The target was a DUF448 domain-containing protein from Actinomycetes: MAGPSPHRPERTCIGCRETAPRDQLMRLVREPAPDGTAPQIRLDPRKVAPGRGAWLHPDASCLDLALRRGGLARSFRGAVRTDQLLGDLEAFEPTIQWK

The starting binder was an antibody Fv: VH: QVQLQQSGPRLVRPSQTLSLTCAISGDSVSNSASAWSWIRQSPSRGLEWLGRTLYTARWRNDYAVSVKSRITVNPDTSRNQFTLQLNSVTPEDTALYYCARLNFVPESFDIWGQGTLVTVSS VL: QSALTQPASVSGSPGQSITISCTGTSSDVLDPNLISWYQQHPDKAPKVLLYEVSKRASGVSSRFSGSKSGNTASLTISGLQAEDQADYHCSSLGVNDSYVFGGGTKLTVL

Predicted complex (target, then binder):
Amino acid sequence: MAGPSPHRPERTCIGCRETAPRDQLMRLVREPAPDGTAPQIRLDPRKVAPGRGAWLHPDASCLDLALRRGGLARSFRGAVRTDQLLGDLEAFEPTIQWK
Amino acid sequence: QVQLQQSGPRLVRPSQTLSLTCAISGDSVSNSASAWSWIRQSPSRGLEWLGRTLYTARWRNDYAVSVKSRITVNPDTSRNQFTLQLNSVTPEDTALYYCARLNFVPESFDIWGQGTLVTVSS
Amino acid sequence: QSALTQPASVSGSPGQSITISCTGTSSDVLDPNLISWYQQHPDKAPKVLLYEVSKRASGVSSRFSGSKSGNTASLTISGLQAEDQADYHCSSLGVNDSYVFGGGTKLTVL
């Protein structure tokens, strides 16, 4: 019988706005643009990248809520680009229909 | 210094399509920090949100349930504008129509067009 | 009627404080912390006054303040002035990702 870890930090999902243990969420980070345009949002699968992060349940409904409700712009305090995010997610969790 | 400028006809016959255009200056219709919205106002209904378009990873649209079967909001990046199409109009669609920016940071309708009074009548 | 309920009218004299309420239900309002307030003078588009309950938009006088308790948000105008005579609308994100507006309140400055 396996018990839960005694110290599981919690984070708020930017899609559904509910808290969950950090290990149940994906971390998103911004990748600065070299030309000064809006930064790309990337998946941080190891949860180690420096800087501001945002947290998201690994399911399509929370992604859709975050995208529709401006959760990325709020979390990263400005306009962001998401051109590479779907590719990152498909590679990380290929069994989920992200589109 | 963001501005929204509206254009379109002011008289539409019943059963036809109402079409309005909102041109954006000082911002981009593809700005992911904002959604681009249509809101109408009438004495009987007050302010009524109709729908929006926004770009995040792809274009996404959301529409009020009351008009969902008849409405389309289309972005046009080459002209930096967005349009409202409301099909099969009746006199109850007579209203003052506004376009507005929904900014997400901070979340509010912070920039409004000048308004277009559209009359639907025979 | 509207998912956000406002009084149809309020009035006050110059120098007084007035409060306009905006009440929603938990079934109609998705996030009551996203209540915003708009001022609309005759023949003009609405102008945002407050967002996120109590934060003032750029250039808005500190005479305008906001609060909430439960499902009721309040806009308070202190030091009432003649130019405050206008319609006031509250708004929030509703269920189904639609935005909702209150029915509006006509403020008369006596």
């Amino acid at each position: 019988m396996a018990g839960p870890s005694p110290h599981r930090p919690e984070r708020t999902c930017i899609g559904c706005r509910e808290t969950a243990p950090r290990d149940q969420l994906m971390r998103l980070v911004r990748e600065p643009a070299p030309d000064g345009t809006a930064p790309q949002i990337r998946l941080d699968p190891r949860k180690v990248a420096p800087g501001r992060g945002a947290w998201l349940h690994p399911d399509a409904s929370c992604l859709d809520l975050a995208l529709r409700r401006g959760g990325l712009a709020r979390s990263f305090r400005g306009a962001v680009r998401t051109d590479q995010l779907l590719g990152d997610l498909e590679a990380f969790e290929p069994t989920i229909q992200w589109k | 210094q963001v501005q929204l400028q509206q254009s379109g006809p002011r008289l539409v016959r019943p059963s036809q399509t109402l079409s309005l255009t909102c041109a954006i200056s000082g911002d981009s219709v593809s700005n992911s920090a904002s959604a681009w919205s249509w809101i109408r106002q009438s004495p009987s209904r007050g302010l009524e949100w109709l729908g929006r378009t926004l770009y995040t990873a792809r274009w996404r649209n959301d529409y009020a349930v009351s008009v969902k079967s008849r409405i389309t909001v289309n972005p046009d990046t080459s002209r930096n504008q967005f349009t409202l199409q409301l099909n099969s109009v009746t006199p109850e669609d007579t209203a003052l129509y506004y376009c507005a920016r929904l900014n997400f940071v901070p979340e509010s309708f912070d920039i409004w067009g000048q308004g277009t009074l559209v009359t639907v009548s025979s | 009627q509207s998912a956000l309920t406002q009084p149809a009218s309020v009035s006050g004299s110059p120098g007084q404080s007035i409060t306009i309420s905006c009440t929603g239900t938990s079934s109609d309002v998705l996030d009551p912390n996203l209540i915003s307030w708009y001022q609309q003078h005759p023949d003009k588009a609405p102008k945002v006054l407050l967002y996120e309950v109590s934060k003032r938009a750029s250039g808005v006088s500190s005479r305008f303040s906001g609060s909430k308790s439960g499902n009721t948000a309040s806009l308070t105008i202190s030091g009432l002035q003649a130019e405050d005579q206008a319609d006031y609308h509250c708004s929030s994100l509703g269920v189904n990702d639609s935005y909702v507006f209150g029915g509006g309140t006509k403020l008369t400055v006596l």

The site was a stretch of helix and loop rich in arginine. Heavy-chain Asp62 and Glu107 and light-chain Asp97 formed salt bridges to a group of target arginines, Arg68, Arg69 and Arg74, while heavy-chain Arg60 paired with target Asp64. CDR-H3 lay between target Arg69 and Arg74, CDR-H2 covered Leu67, and CDR-H1 met the loop at Ala79 and Val80.

None of these antibodies was made or assayed, and all structures and outcomes were computed. Numbering ran sequentially along each chain, following no antibody convention.

## Heavy-chain Ala57

The affinity of the heavy-chain alanine 57 to threonine mutant was estimated to be lower than that of the starting design. Ala57 had hydrogen-bonded through its backbone to target Thr82, whereas threonine rested against Leu67. Neighbouring heavy-chain Thr56 took over the bond to Thr82 but gave up its own to the Leu67 backbone. This rearrangement probably cost more than it returned, even though heavy-chain Val105 also reached target Arg77.

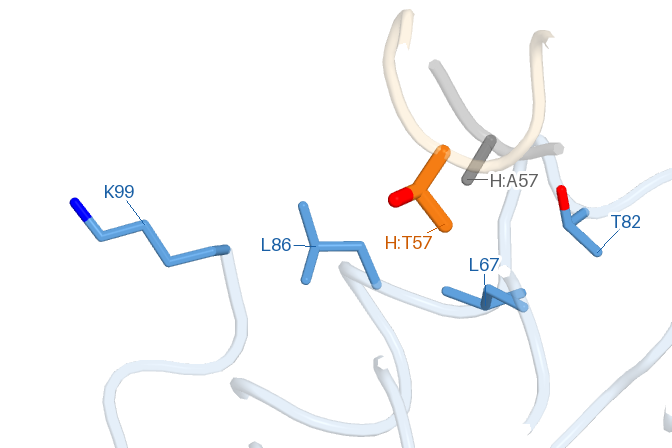
Heavy-chain alanine 57 to threonine near target Leu67 and Thr82, with the old side chain gray, the new one orange and target residues blue. Each close-up shows one of several predicted models, with close polar atoms joined by dashes; the text follows the consensus of the predictions, so the two can differ.

## Light-chain Leu30

By the model's reckoning, the light-chain leucine 30 to valine mutant bound about as well as the starting design, which was retained. This CDR-L1 leucine only grazed target Arg69, so little seemed to be lost when the shorter valine fell out of contact.

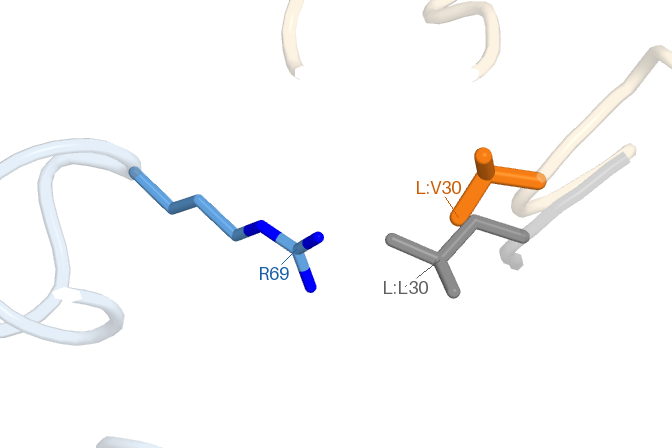
Light-chain leucine 30 to valine, with target Arg69.

## Heavy-chain Ser32

According to the structural model, changing heavy-chain serine 32 to asparagine decreased binding. The serine, in CDR-H1, had hydrogen-bonded to the backbone of target Val80. A longer side chain may have fitted poorly so near the target's main chain, but the mutant could not be placed reliably enough to tell.

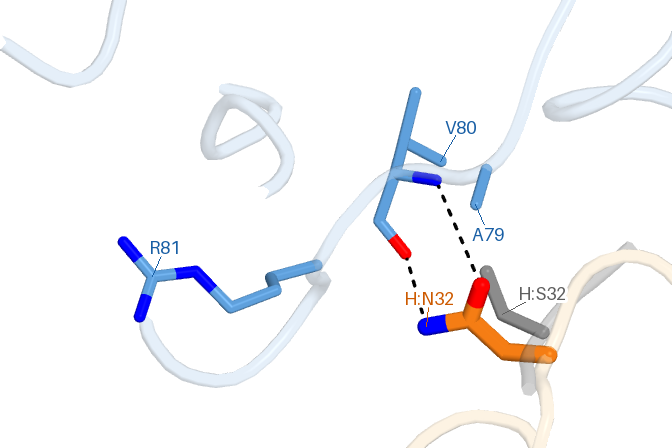
Heavy-chain serine 32 to asparagine, with target Ala79, Val80 and Arg81.

## Methionine at heavy-chain 104

For heavy-chain phenylalanine 104 to methionine, the computed verdict was a large loss. The CDR-H3 ring had lain against target Arg69 and Gly70, and no dependable complex emerged without it. Glycine leaves the backbone open to a flat partner, a role that flexible methionine probably filled poorly.

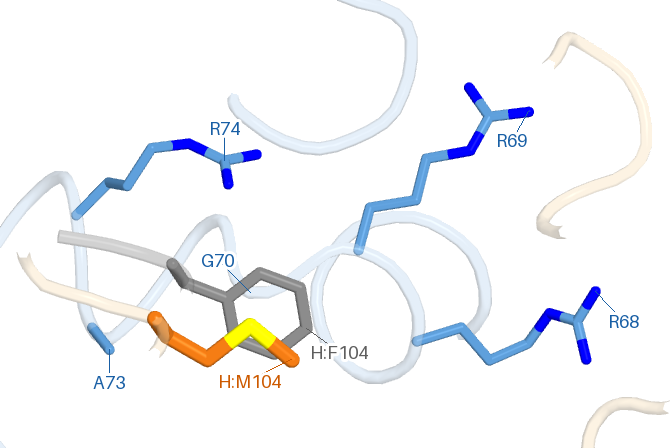
Heavy-chain phenylalanine 104 to methionine, with target Arg69 and Gly70.

## Heavy-chain Phe104 and light-chain Tyr99

The model reported severely impaired binding for heavy-chain phenylalanine 104 to histidine combined with light-chain tyrosine 99 to tryptophan. The bound arrangement became uncertain. A smaller, more polar ring over target Arg69 and Gly70 was a plausible cause, since Tyr99 in CDR-L3 had made no lasting target contact, but the bulkier tryptophan could not be ruled out.

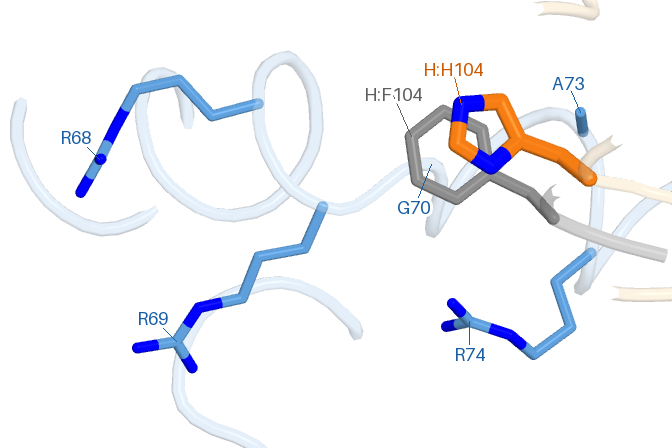
Heavy-chain phenylalanine 104 to histidine, with target Arg69 and Gly70.

## Heavy-chain Ala33 and Thr56

Incorporating heavy-chain alanine 33 to threonine and threonine 56 to leucine was expected to reduce affinity sharply. Ala33 had sat against target Ala79, while Thr56 had touched Leu67 and bonded to its backbone. Both replacements added bulk, and either may have crowded the interface, although the mutant gave no trustworthy structure to show it.

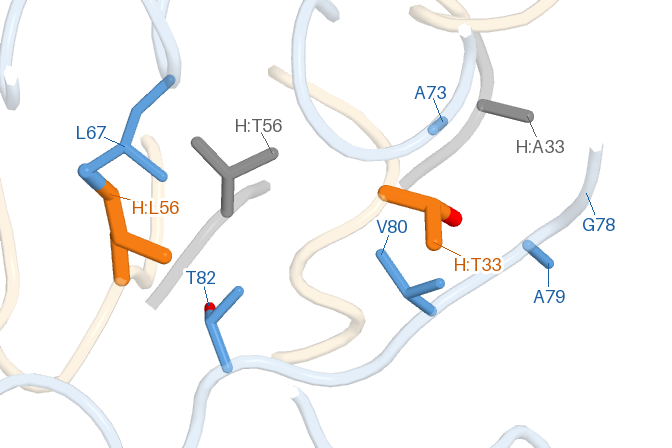
Heavy-chain alanine 33 to threonine and threonine 56 to leucine, with target Leu67 and Ala79.

## Tyrosine at heavy-chain 104

The estimated affinity of the heavy-chain phenylalanine 104 to tyrosine mutant fell below that of the starting design. Its position on the target was unresolved. The loss was smaller than with methionine, suggesting that the ring remained useful beside target Arg69 and Gly70 but that the added hydroxyl was poorly accommodated.

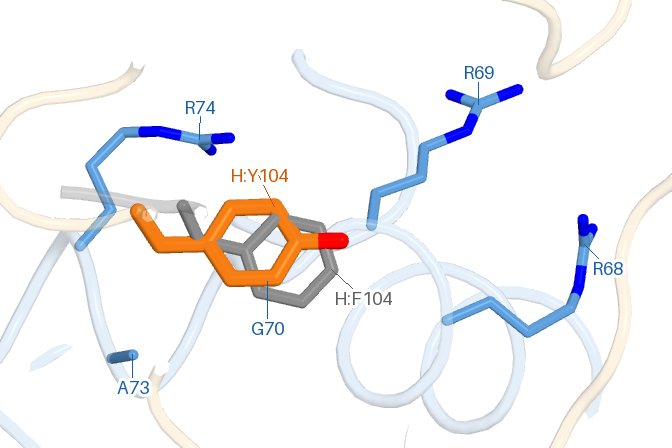
Heavy-chain phenylalanine 104 to tyrosine, with target Arg69 and Gly70.

## Heavy-chain Thr56 and Glu107

With heavy-chain threonine 56 to valine and glutamate 107 to glutamine, the model judged the mutant a stronger binder than the start. Valine, similar in shape to threonine, surrendered the backbone hydrogen bond but still met target Leu67, now with a wholly nonpolar side chain. Glutamine replaced the salt bridge to target Arg74 with a hydrogen bond, and heavy-chain Val105 gained contact with Arg77. Better packing may have outweighed the polar losses, though neither mutation could be credited alone. Both were carried forward.

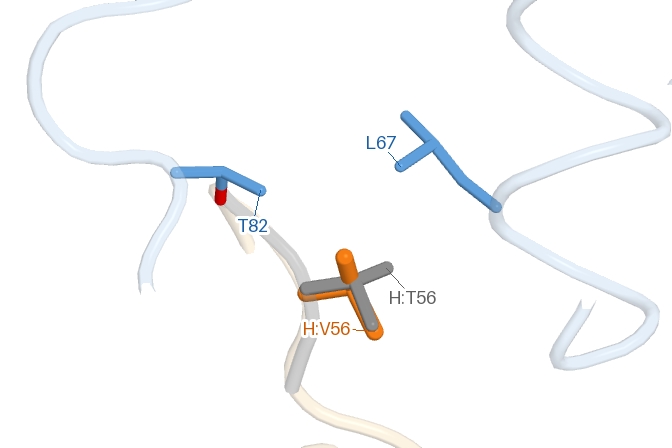
Heavy-chain threonine 56 to valine, with target Leu67 and Thr82.

## Proline at heavy-chain 104

In the structural model, heavy-chain phenylalanine 104 to proline greatly decreased binding relative to the best design so far. No clear binding mode remained. Proline removed the aromatic surface facing target Arg69 and Gly70, and its constrained backbone may also have distorted CDR-H3.

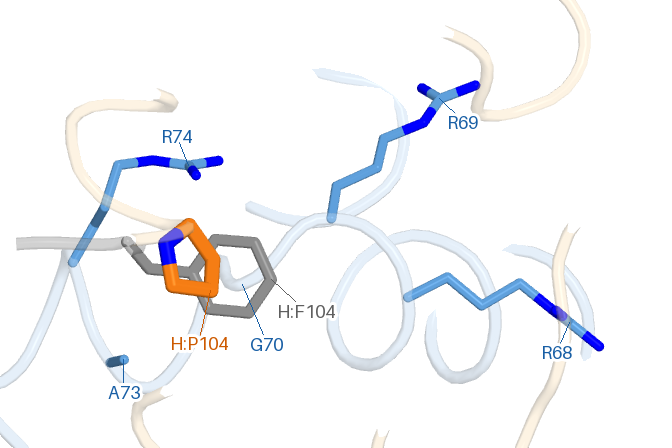
Heavy-chain phenylalanine 104 to proline, overlaid on the earlier design's pose, with target Arg69 and Gly70.

## Heavy-chain Val105

Heavy-chain valine 105 to threonine was assessed as a large loss in predicted binding. Valine had nestled against target Ala73, Arg74 and Arg77, while the mutant could not be positioned with confidence. Because threonine nearly matches valine in shape, the likely difficulty was a hydroxyl among the alanine methyl group and the hydrocarbon stems of the arginines.

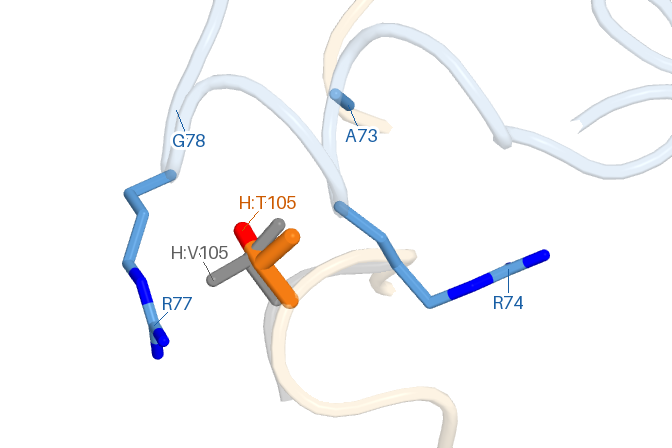
Heavy-chain valine 105 to threonine, overlaid on the earlier design's pose, with target Ala73, Arg74 and Arg77.

## Heavy-chain Arg58 and Val105

The model returned essentially unaltered binding for heavy-chain arginine 58 to asparagine with valine 105 to alanine, and the pair was not kept. Asparagine lost the arginine's marginal contacts with target Asp64 and Lys99. Alanine retained only target Arg77, but light-chain Leu34 came into contact with Arg74. Position 105 thus appeared to tolerate shrinkage better than polarity, although the two mutations could have offset each other.

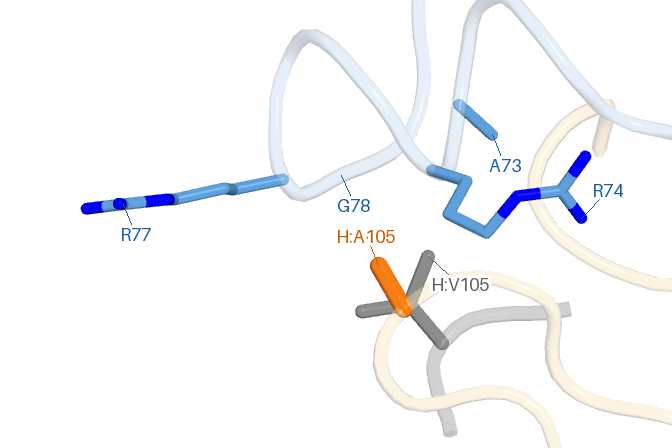
Heavy-chain valine 105 to alanine, with target Ala73, Arg74 and Arg77.

## Heavy-chain Pro106

Introducing heavy-chain proline 106 to threonine was predicted to boost affinity, and the mutant became the best design so far. Neither residue held the target directly, but the surrounding contacts changed. Heavy-chain Gln107 bonded to the backbone of target Arg69 and lay against Arg74, light-chain Glu52 formed a salt bridge with Arg74, and heavy-chain Arg52 no longer had its charge close to target Arg68. Two heavy-chain contacts disappeared, the Ala57 bond to target Thr82 and the Val105 contact with Ala73. Removing proline's constraint plausibly let CDR-H3 settle more favorably.

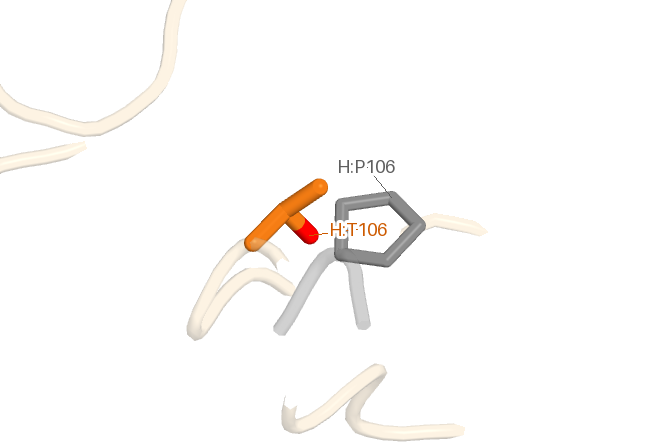
Heavy-chain proline 106 to threonine, with no target residue near enough to draw.

## Heavy-chain Phe104 and Val105

With heavy-chain phenylalanine 104 to histidine and valine 105 to aspartate, affinity was estimated to be far below that of the best design so far. The original residues had covered target Arg69, Gly70 and Arg77, and their polar replacements gave no reliable complex. An acid might seem suited to so many arginines, but here nonpolar packing apparently mattered more. The share of each mutation was unknown.

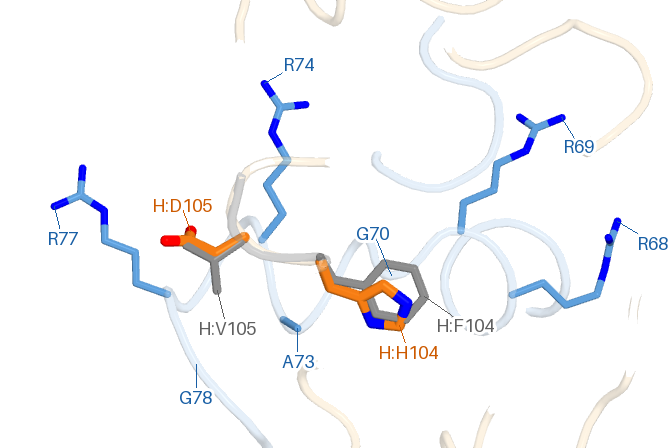
Heavy-chain phenylalanine 104 to histidine and valine 105 to aspartate, overlaid on the earlier design's pose, with target Arg69, Gly70 and Arg77.

## Light-chain Asp31

The model reckoned the light-chain aspartate 31 to tyrosine mutant a much weaker binder. In the best design so far, this CDR-L1 aspartate formed a salt bridge with target Arg17. Tyrosine removed the charge and added bulk, and either could have been responsible, since the mutant's contacts could not be established.

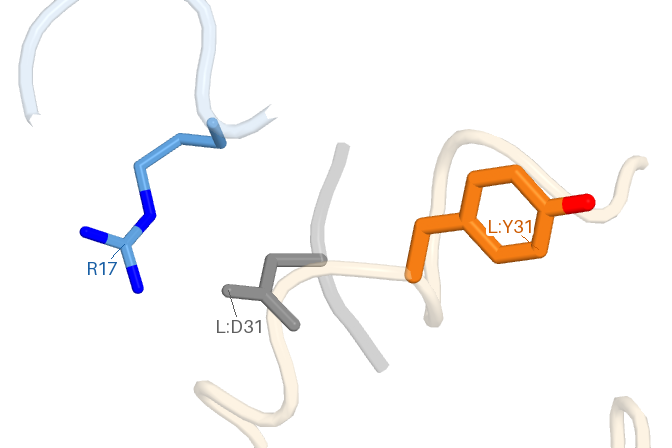
Light-chain aspartate 31 to tyrosine, overlaid on the earlier design's pose, with target Arg17.

## Aspartate at heavy-chain 57

According to the model, heavy-chain alanine 57 to aspartate increased binding, and the mutation was carried forward. Alanine by now only brushed target Thr82, and aspartate made similarly faint contact with Leu67 and Thr82, so the contacts did not explain the gain. Longer-range attraction to the basic site, which the earlier threonine could not offer, was one possibility.

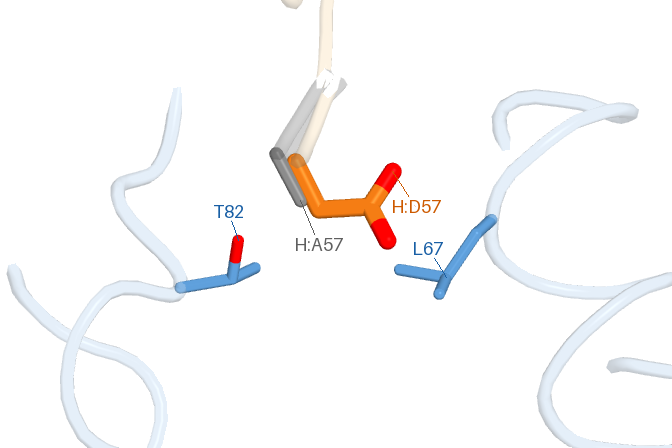
Heavy-chain alanine 57 to aspartate, with target Leu67 and Thr82.

## Heavy-chain Arg58

The computed verdict on heavy-chain arginine 58 to tyrosine was a loss. A glancing contact with target Asp64 gave way to one with Lys99, while heavy-chain Asp57 gained packing and a hydrogen bond at Thr82. These changes offered no clear explanation, and the charge had earlier been removed without evident cost in the mutant containing asparagine.

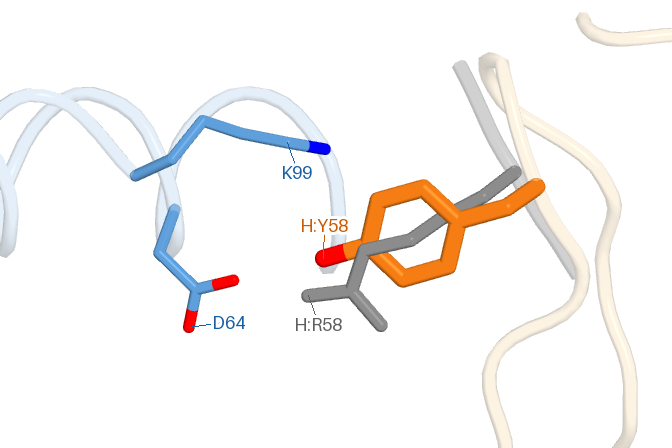
Heavy-chain arginine 58 to tyrosine, with target Asp64 and Lys99.

## Valine at heavy-chain 104

Modelling of heavy-chain phenylalanine 104 to valine indicated impaired binding. Valine still touched target Gly70 but no longer reached Arg69, which also lost its backbone bond to heavy-chain Gln107 and its contact with light-chain Leu30. Heavy-chain Leu54 parted from target Arg68 as well. The ring therefore seemed to support the contacts around it besides making its own.

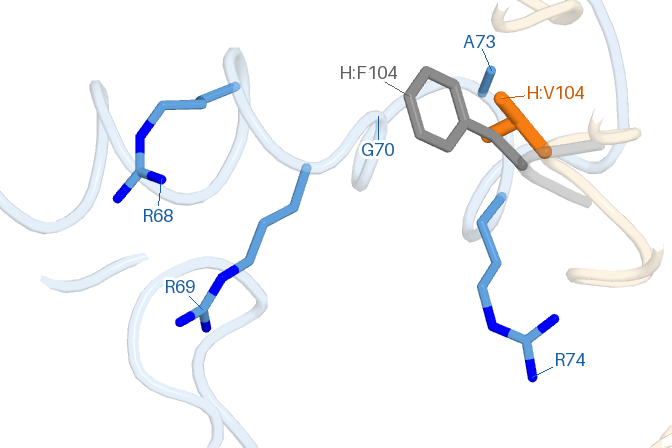
Heavy-chain phenylalanine 104 to valine, with target Arg68, Arg69 and Gly70.

## Heavy-chain Ser32 and Gln107

Combining heavy-chain serine 32 to methionine with glutamine 107 to tryptophan was expected to reduce affinity. Methionine spread over target Ala79, Val80 and Arg81 but lacked serine's hydrogen bond. Tryptophan kept the bond to the target Arg69 backbone and lay against Arg17, Arg69 and Arg74, while heavy-chain Leu54 lost Arg68. The broader packing apparently did not repay the losses, though neither mutation was examined alone.

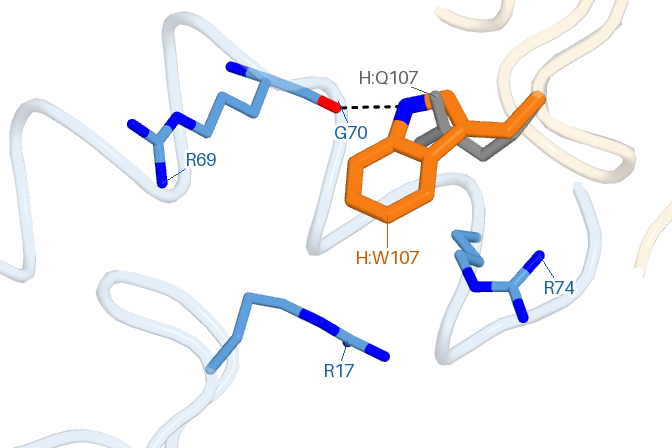
Heavy-chain glutamine 107 to tryptophan, with target Arg17, Arg69 and Arg74.

## The resulting antibody

The best design overall carried four heavy-chain mutations: threonine 56 to valine, alanine 57 to aspartate, proline 106 to threonine and glutamate 107 to glutamine. It was predicted to bind far better than the start, with a confidently modelled interface.

Its sequence was: VH: QVQLQQSGPRLVRPSQTLSLTCAISGDSVSNSASAWSWIRQSPSRGLEWLGRTLYVDRWRNDYAVSVKSRITVNPDTSRNQFTLQLNSVTPEDTALYYCARLNFVTQSFDIWGQGTLVTVSS VL: QSALTQPASVSGSPGQSITISCTGTSSDVLDPNLISWYQQHPDKAPKVLLYEVSKRASGVSSRFSGSKSGNTASLTISGLQAEDQADYHCSSLGVNDSYVFGGGTKLTVL

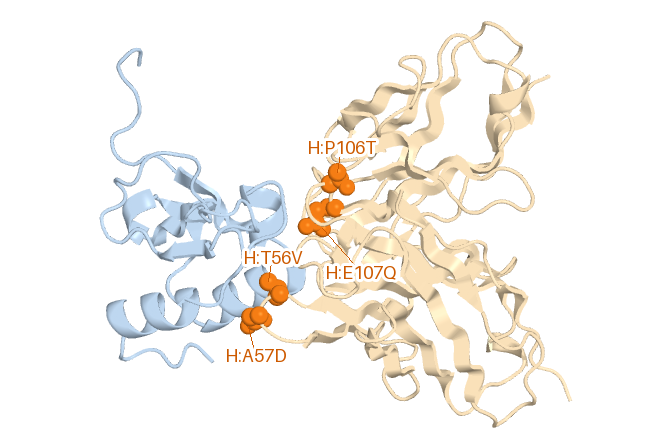
The whole final complex, with the target pale blue, the binder pale orange and side chains that differ from the start as orange spheres.

The predictions favored a nonpolar centre with acidic residues around it. At heavy-chain 104, phenylalanine over target Arg69 and Gly70 surpassed every replacement tried, and position 105 suited a small nonpolar side chain against Arg77. Heavy-chain Ala33, Leu54 and Val56 added packing on target Ala79, Arg68 and Leu67, respectively, as did light-chain Leu30 and Leu93 on Arg69.

Salt bridges joined light-chain Asp31 to target Arg17, light-chain Glu52 to Arg74, light-chain Asp97 to Arg68 and Arg69, heavy-chain Asp62 to Arg68, and heavy-chain Arg60 to Asp64, although only Asp31 was probed by mutation. Heavy-chain Ser32, Arg52 and Gln107 supplied hydrogen bonds to the target backbone. The model also preferred threonine to proline at heavy-chain 106 and aspartate to alanine at 57, despite little or no direct contact.

The changes it disfavored were polar residues at heavy-chain 104 or 105, loss of the acid at light-chain 31, threonine at heavy-chain 57, tyrosine at heavy-chain 58 and, on evidence drawn largely from paired mutations, extra bulk at heavy-chain 32, 33, 56 or 107.